Target: DUF5615 domain-containing protein, from bacteria: MRILLDENVDRRLKRDFTGGHEVVTVAEAGWVGKSNGEFLKLAEREFDVLLSTDKGIPHQQNLSGFDLTVLLLRARSNAYEDLAPLMDEVNAALESVESGTVVRISSDR

Starting nanobody, numbered sequentially along the chain: QVQLVESGGGLVQAGDSLRLACAASGISIRTYSMGWFRQAPGKEREYIARIKRSGAFKYYADSVKGRYTISRDNAKNTAYLQMNSLKPEDTANYYCAASEGGGKDLGEEEYDYWGQGTQVTVSS

All structures and binding outcomes here are computer predictions, not measurements.

## Mutant 1

Problem: Evaluate the binder swaps Arg53→Asn and Gly102→His: is the predicted binding better, worse or equivalent?

Solution: Better, so this mutant becomes the parent. In CDR2, Asn53 keeps the hydrogen bond to the backbone of target Arg45. It gives up arginine's packing there and a salt bridge to target Glu46, but also removes a positive charge beside Arg45. In CDR3, His102 rests against target Glu44 and Arg45, which glycine only grazes, while binder Glu100 loses its backbone bond to Arg45. Less repulsion or more packing could explain the gain.

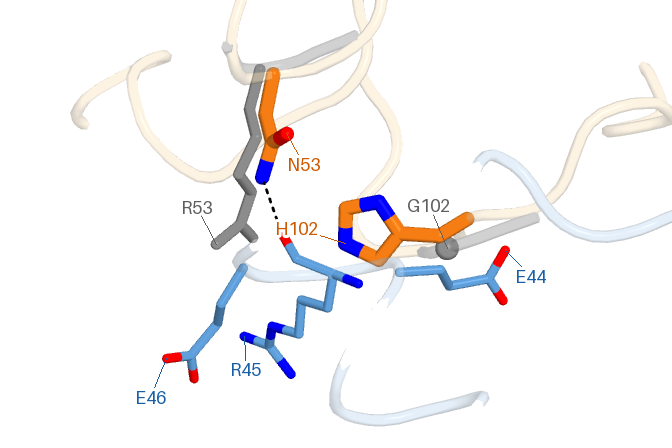
Arg53→Asn and Gly102→His near target Glu44, Arg45 and Glu46, with old side chains gray, new ones orange and target residues blue. These views use one predicted model apiece and draw its polar contacts as dashes; a bond that most other predictions lack is treated as absent in the text.

## Mutant 2

Problem: If the binder carried Phe57→Asn and Tyr59→Val, would its predicted binding get stronger?

Solution: No, it would weaken sharply. The parent's Phe57, in CDR2, lies against target Asp48, Asp67, Val97, Glu98 and Ser99, while Tyr59 makes no lasting contact. The mutant cannot be placed reliably on the target. Trading a broad ring for a small amide is the likelier cause.

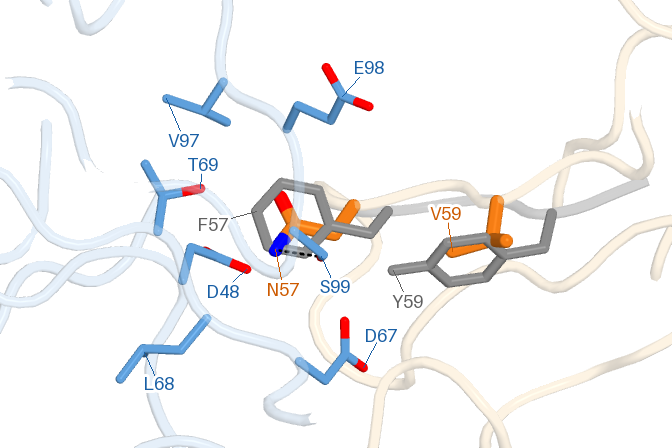
Phe57→Asn and Tyr59→Val near target Asp48, Asp67 and Val97 to Ser99.

## Mutant 3

Problem: Is Arg50→Leu with His102→Phe a predicted upgrade over the parent?

Solution: No, it's a steep downgrade, with no dependable bound structure. Leucine cannot reproduce the salt bridge from CDR2's Arg50 to target Asp67. Phenylalanine also puts a nonpolar ring where histidine meets the charged target residues Glu44 and Arg45. Either swap could be responsible.

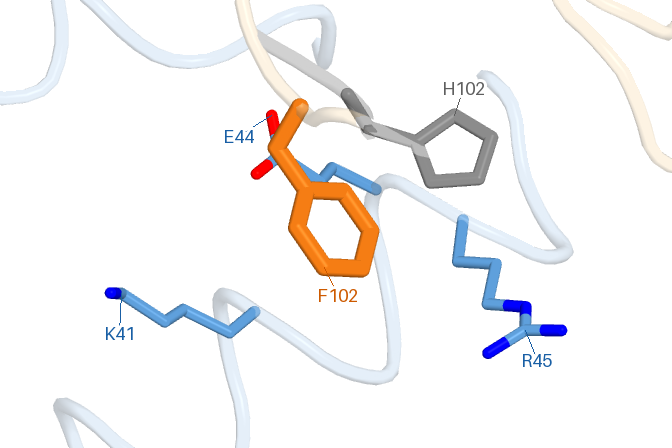
His102→Phe, laid onto the parent's pose, near target Lys41, Glu44 and Arg45.

## Mutant 4

Problem: Determine whether the binder with Ser99→Lys and His102→Gly retains, exceeds or falls short of the parent's predicted binding.

Solution: It retains it, and the parent stays. Neither serine nor lysine at CDR3 position 99 engages the target steadily. Gly102 gives up most of the contact with target Glu44 and Arg45, so histidine's packing seems dispensable here, unless Lys99 compensates indirectly.

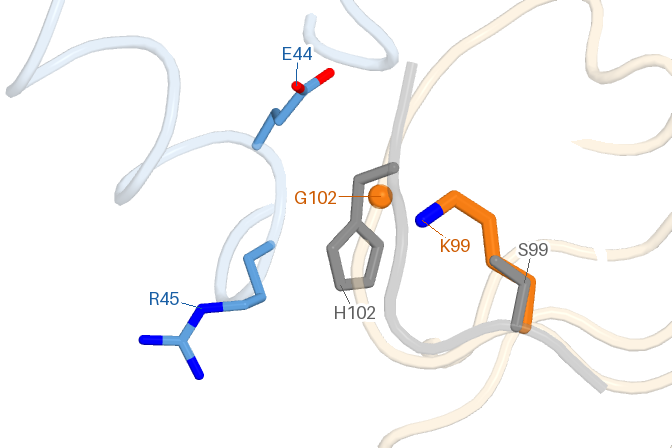
His102→Gly and Ser99→Lys in the binder, with target Glu44 and Arg45.

## Mutant 5

Problem: Had the binder been given Thr31→Tyr, would it be expected to hold the target more firmly?

Solution: No, about as firmly as before, and the swap is not kept. This CDR1 position makes no consistent target contact with either residue, so the added ring apparently finds nothing to grip.

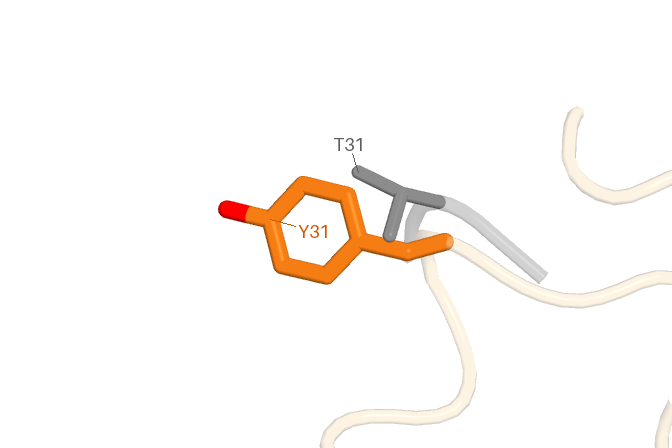
Thr31→Tyr, with no target residue close enough to draw.

## Mutant 6

Problem: Evaluate Tyr59→Asn with Asp105→Glu: is the binder predicted to be better, worse or equivalent?

Solution: Better, and both swaps pass into the new parent. Position 59 has no stable target contact before or after. In CDR3, Asp105 just brushes target Gly65, and Glu105 makes no lasting contact. The contacts do not explain the gain, and neither swap can take sole credit.

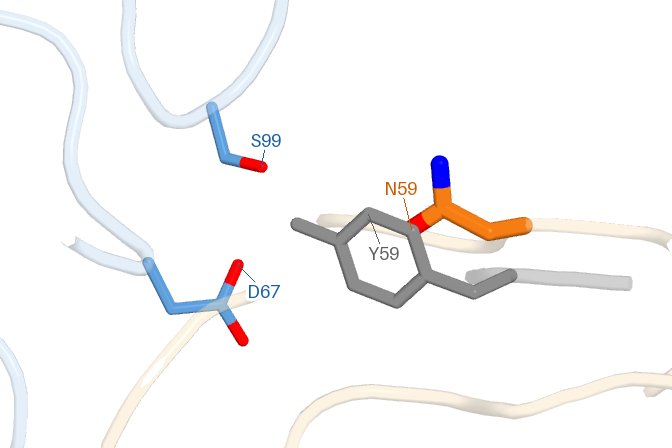
Tyr59→Asn near target Asp67 and Ser99.

## Mutant 7

Problem: If the binder carried Phe57→Leu, would its modelled binding get stronger?

Solution: No, it would become much weaker, with no convincing placement on the target. This swap comes alone, so the loss belongs to position 57. Leucine is hydrophobic too, but probably lacks the flat face needed to span target Asp48, Asp67 and Val97 to Ser99.

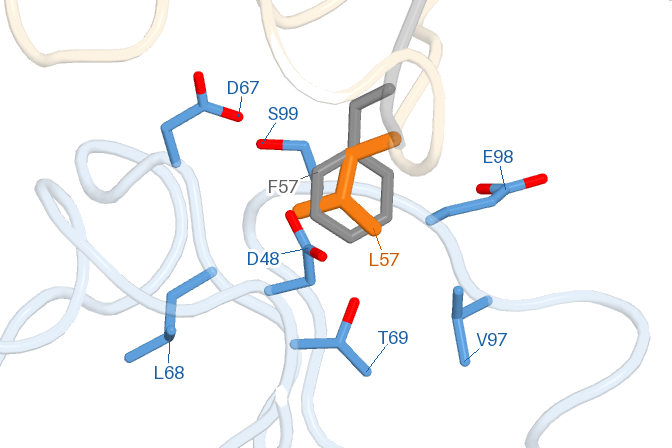
Phe57→Leu near target Asp48, Asp67 and Val97 to Ser99.

## Mutant 8

Problem: Is Ala56→Leu with Lys104→Val an upgrade in predicted binding?

Solution: No, it's a major downgrade, and the binding position becomes uncertain. Ala56, in CDR2, sits against target Met1 and Asp48, where leucine may be too large. Lys104, in CDR3, touches target Gly65, pairs with it backbone to backbone, and hydrogen-bonds to the backbone of target Ser99. Valine lacks lysine's reach and amino group, so both swaps are suspect.

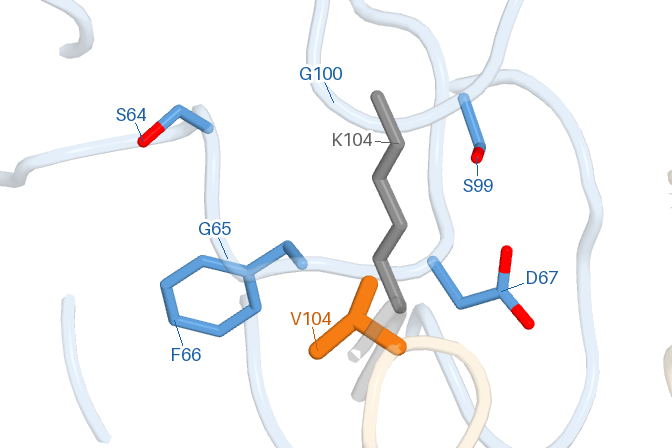
Lys104→Val, laid onto the parent's pose, near target Gly65, Asp67 and Ser99.

## Mutant 9

Problem: Determine whether the Lys52→Phe and Gly103→Thr mutant retains, exceeds or falls short of the parent's computed binding.

Solution: It falls far short, yielding no trustworthy complex. CDR2's Lys52 forms a salt bridge with target Asp48 and hydrogen-bonds to the backbones of target Glu44, Phe47 and Asp67. Phenylalanine can do neither. Threonine may also crowd the spot where CDR3's Gly103 skims target Glu44, Gly65 and Asp67.

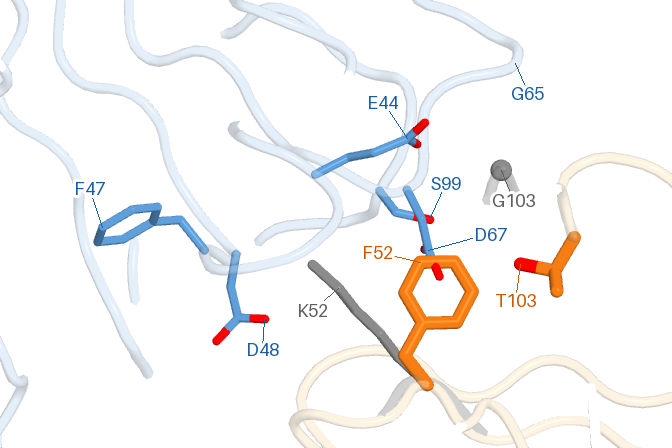
Lys52→Phe and Gly103→Thr, laid onto the parent's pose, near target Glu44, Phe47, Asp48, Gly65 and Asp67.

## Mutant 10

Problem: With Ser54→Ile and Phe57→Ile, would the binder be expected to hold on more firmly?

Solution: No, far less firmly, and it has no settled position on the target. Isoleucine cannot supply the hydrogen bond from CDR2's Ser54 to target Asp48. Losing the ring at 57 may be enough by itself, as with leucine, so the cost at 54 is unknown.

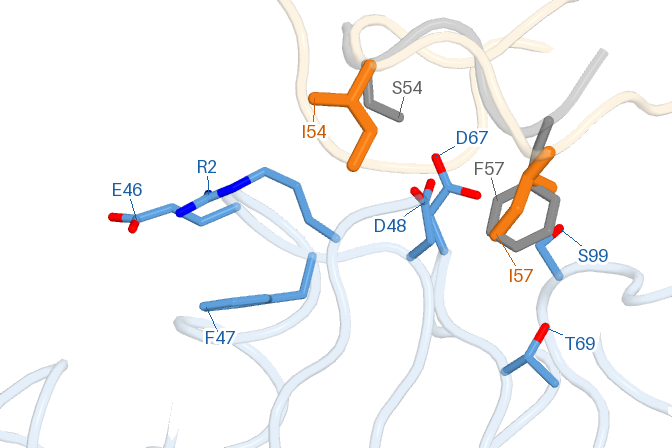
Ser54→Ile and Phe57→Ile near target Glu46, Asp48, Asp67 and Ser99.

## Mutant 11

Problem: Evaluate Arg50→Tyr with Ala56→Trp: a better, worse or equivalent binder in the prediction?

Solution: Much worse, with no reliable bound arrangement. Tyrosine lacks the charge that pairs Arg50 with target Asp67, and tryptophan brings great bulk to alanine's place against target Met1 and Asp48. Lost attraction, crowding or both may be at work.

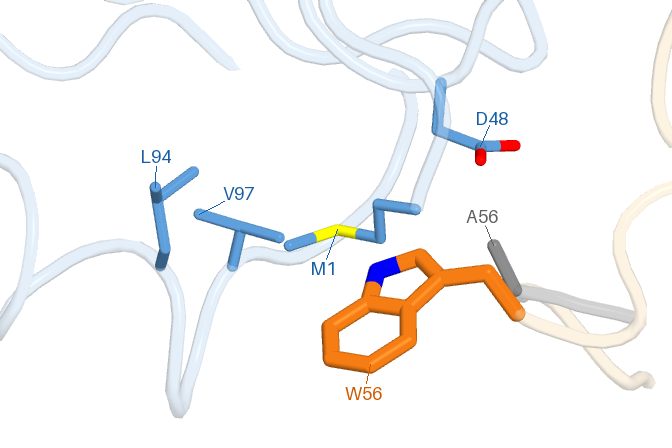
Ala56→Trp near target Met1, Asp48, Leu94 and Val97.

## Mutant 12

Problem: If the binder carried Glu105→Val, would its predicted binding get stronger?

Solution: Yes, and this mutant becomes the parent. Neither residue contacts the target steadily, but its neighbors change. Binder His102 leaves target Arg45, rests against target Lys41, and gains hydrogen bonds to target Glu44 and the Gly65 backbone. Binder Lys104 loses its backbone bond to Gly65. Valine may help by reshaping CDR3, or by removing a negative charge from a binder that faces an acidic surface.

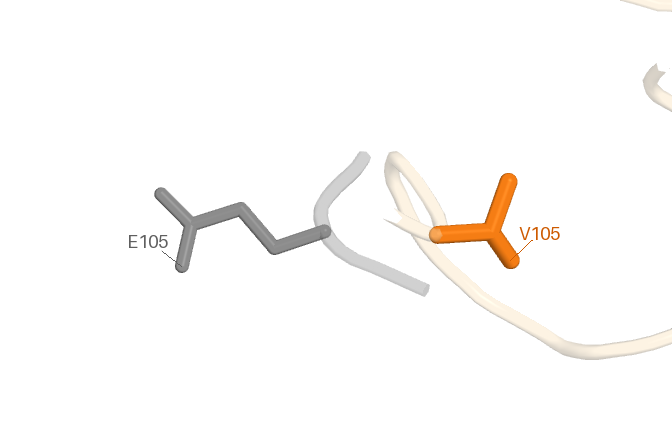
Glu105→Val, with no target residue near enough to show.

## Mutant 13

Problem: Is Lys52→Ser a predicted upgrade over the parent?

Solution: No, it's a severe downgrade, leaving no credible bound structure. Serine is polar, but it is uncharged and probably too short to reach target Asp48 and the backbones of Glu44, Phe47 and Asp67. This lone swap shows how heavily the modelled interface depends on Lys52.

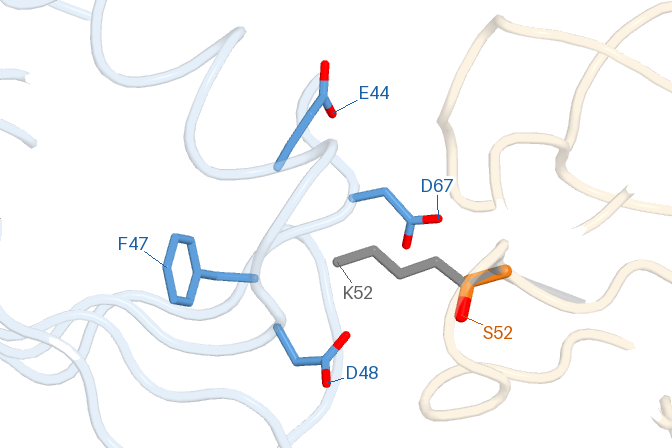
Lys52→Ser, laid onto the parent's pose, near target Glu44, Phe47, Asp48 and Asp67.

## Mutant 14

Problem: Determine whether Arg50→Ile with Phe57→Asn retains, exceeds or falls short of the parent's predicted binding.

Solution: It falls far below, and its placement is unresolved. Arg50 now hydrogen-bonds to target Ser99 as well as pairing with Asp67, and isoleucine offers neither interaction. Asparagine again removes the ring at 57, so arginine's share of the loss cannot be separated.

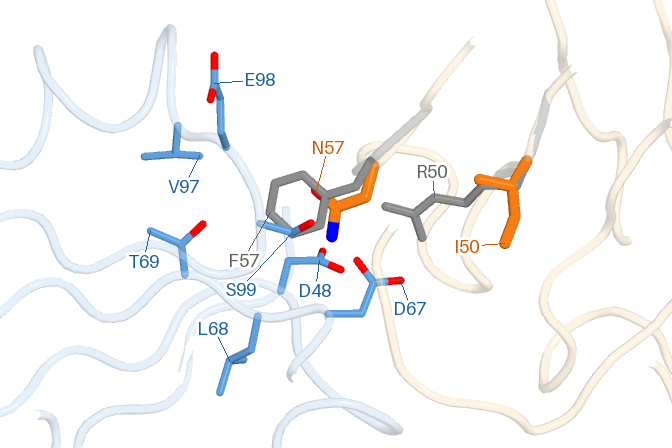
Arg50→Ile and Phe57→Asn, laid onto the parent's pose, near target Asp48, Asp67 and Ser99.

## Mutant 15

Problem: Had the binder been given Gly103→Asn, would it be expected to grip more firmly?

Solution: No, much less firmly. The backbone hydrogen bond from position 103 to target Glu44 survives. However, binder His102 loses its packing on target Lys41 and its bond to Glu44, returning to Arg45, and binder Arg50 loses its bond to target Ser99. The loop probably needs glycine's small size or flexibility here.

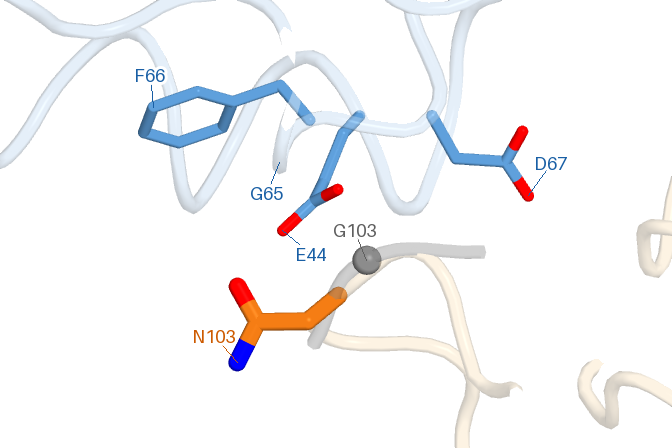
Gly103→Asn near target Glu44, Gly65, Phe66 and Asp67.

## Mutant 16

Problem: Evaluate Phe57→Pro with Gly103→Phe: is the computed binding better, worse or equivalent?

Solution: Far worse, with no clear docking position. Proline removes the aromatic face from target Asp48, Asp67 and Val97 to Ser99. Phenylalanine adds bulk where Gly103 bonds to target Glu44 through its backbone. Both positions have already proved sensitive to single swaps.

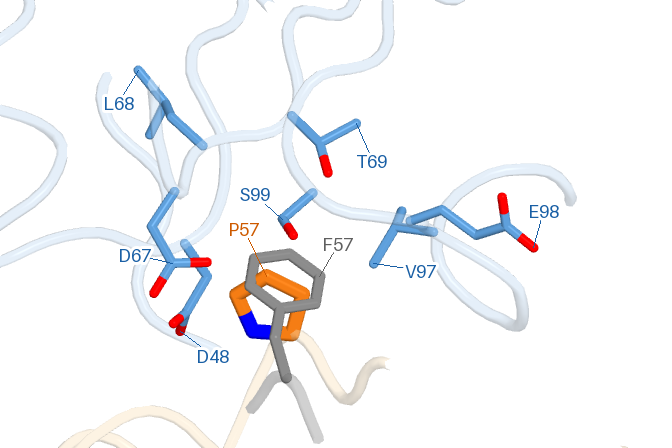
Phe57→Pro near target Asp48, Asp67 and Val97 to Ser99.

## Mutant 17

Problem: If the binder carried Phe57→Tyr and Glu100→Asp, would its predicted binding get stronger?

Solution: No, it would stay about the same, so the parent is unchanged. Tyr57 preserves the ring's packing and adds hydrogen bonds to target Thr69 and the Asp48 backbone. In CDR3, Asp100 bonds to target Arg45 through its backbone, as Glu100 does in this parent, while binder Arg50 loses its bond to target Ser99. The ring appears to matter more than the extra bonds.

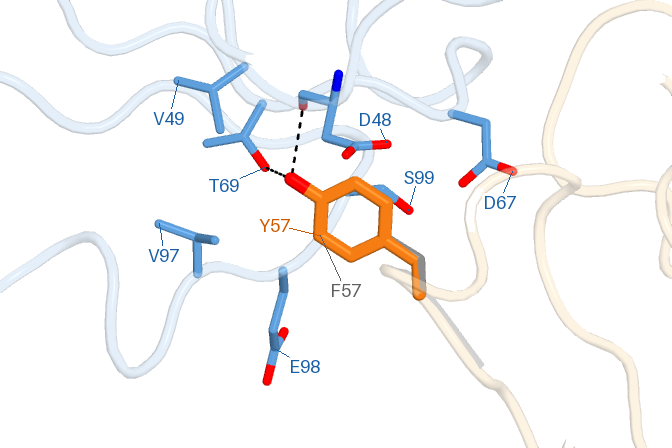
Phe57→Tyr near target Asp48, Asp67, Thr69 and Val97 to Ser99.

## Mutant 18

Problem: Is Phe57→Arg with Lys104→Thr an upgrade in modelled binding?

Solution: No, it's a large downgrade, and no firm complex emerges. Arginine might seem suited to target Asp48, Asp67 and Glu98, but it removes the aromatic ring. Threonine is also probably too short to copy Lys104's packing and hydrogen bond at target Ser99.

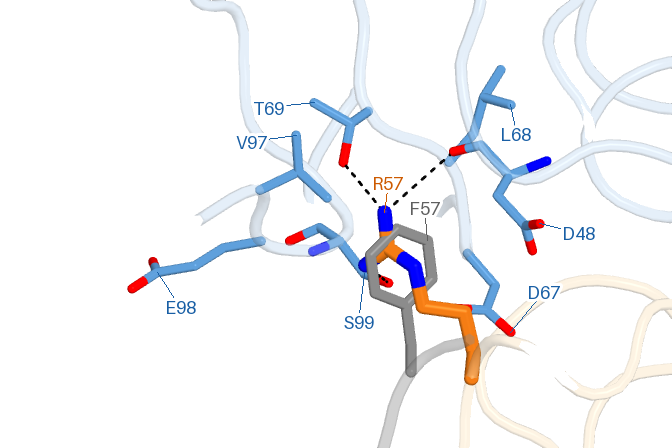
Phe57→Arg near target Asp48, Asp67, Glu98 and Ser99.

## What the predictions favor

The best design is Mutant 12, predicted to bind far better than the starting nanobody. It carries Arg53→Asn, Tyr59→Asn, Gly102→His and Asp105→Val, the last by way of glutamate.

Final sequence: QVQLVESGGGLVQAGDSLRLACAASGISIRTYSMGWFRQAPGKEREYIARIKNSGAFKNYADSVKGRYTISRDNAKNTAYLQMNSLKPEDTANYYCAASEGHGKVLGEEEYDYWGQGTQVTVSS

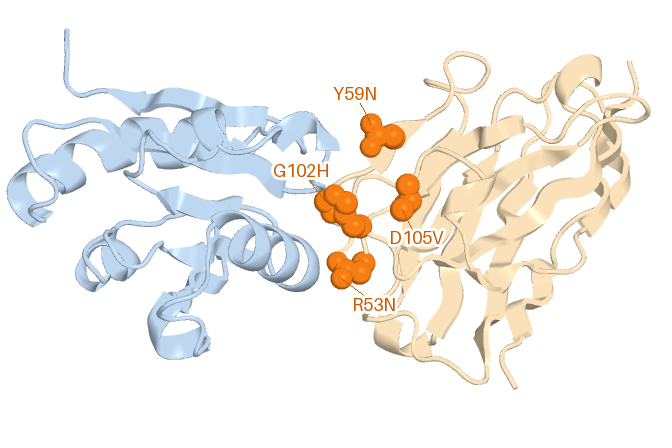
The final complex, with the target pale blue, the binder pale orange and side chains that differ from the start as orange spheres.

The predictions favor a binder whose CDR2 meets the acidic patch around target Asp48 and Asp67. The clearest needs are a long, positive lysine at binder position 52, a flat aromatic ring at 57 (phenylalanine or tyrosine), and glycine at 103 in CDR3.

Binder Arg50 against target Asp67, Ser54 and the small Ala56 against target Asp48, and Lys104 against target Ser99 also look worth keeping, although each is only changed alongside another swap.

The gains come with neutral Asn53 beside target Arg45, His102 beside target Glu44, and Asn59 and Val105 outside steady contact. Only the valine is tested alone. The swaps to avoid are those that remove the charge at 52, replace the ring at 57 with a nonaromatic side chain, or add bulk at 103.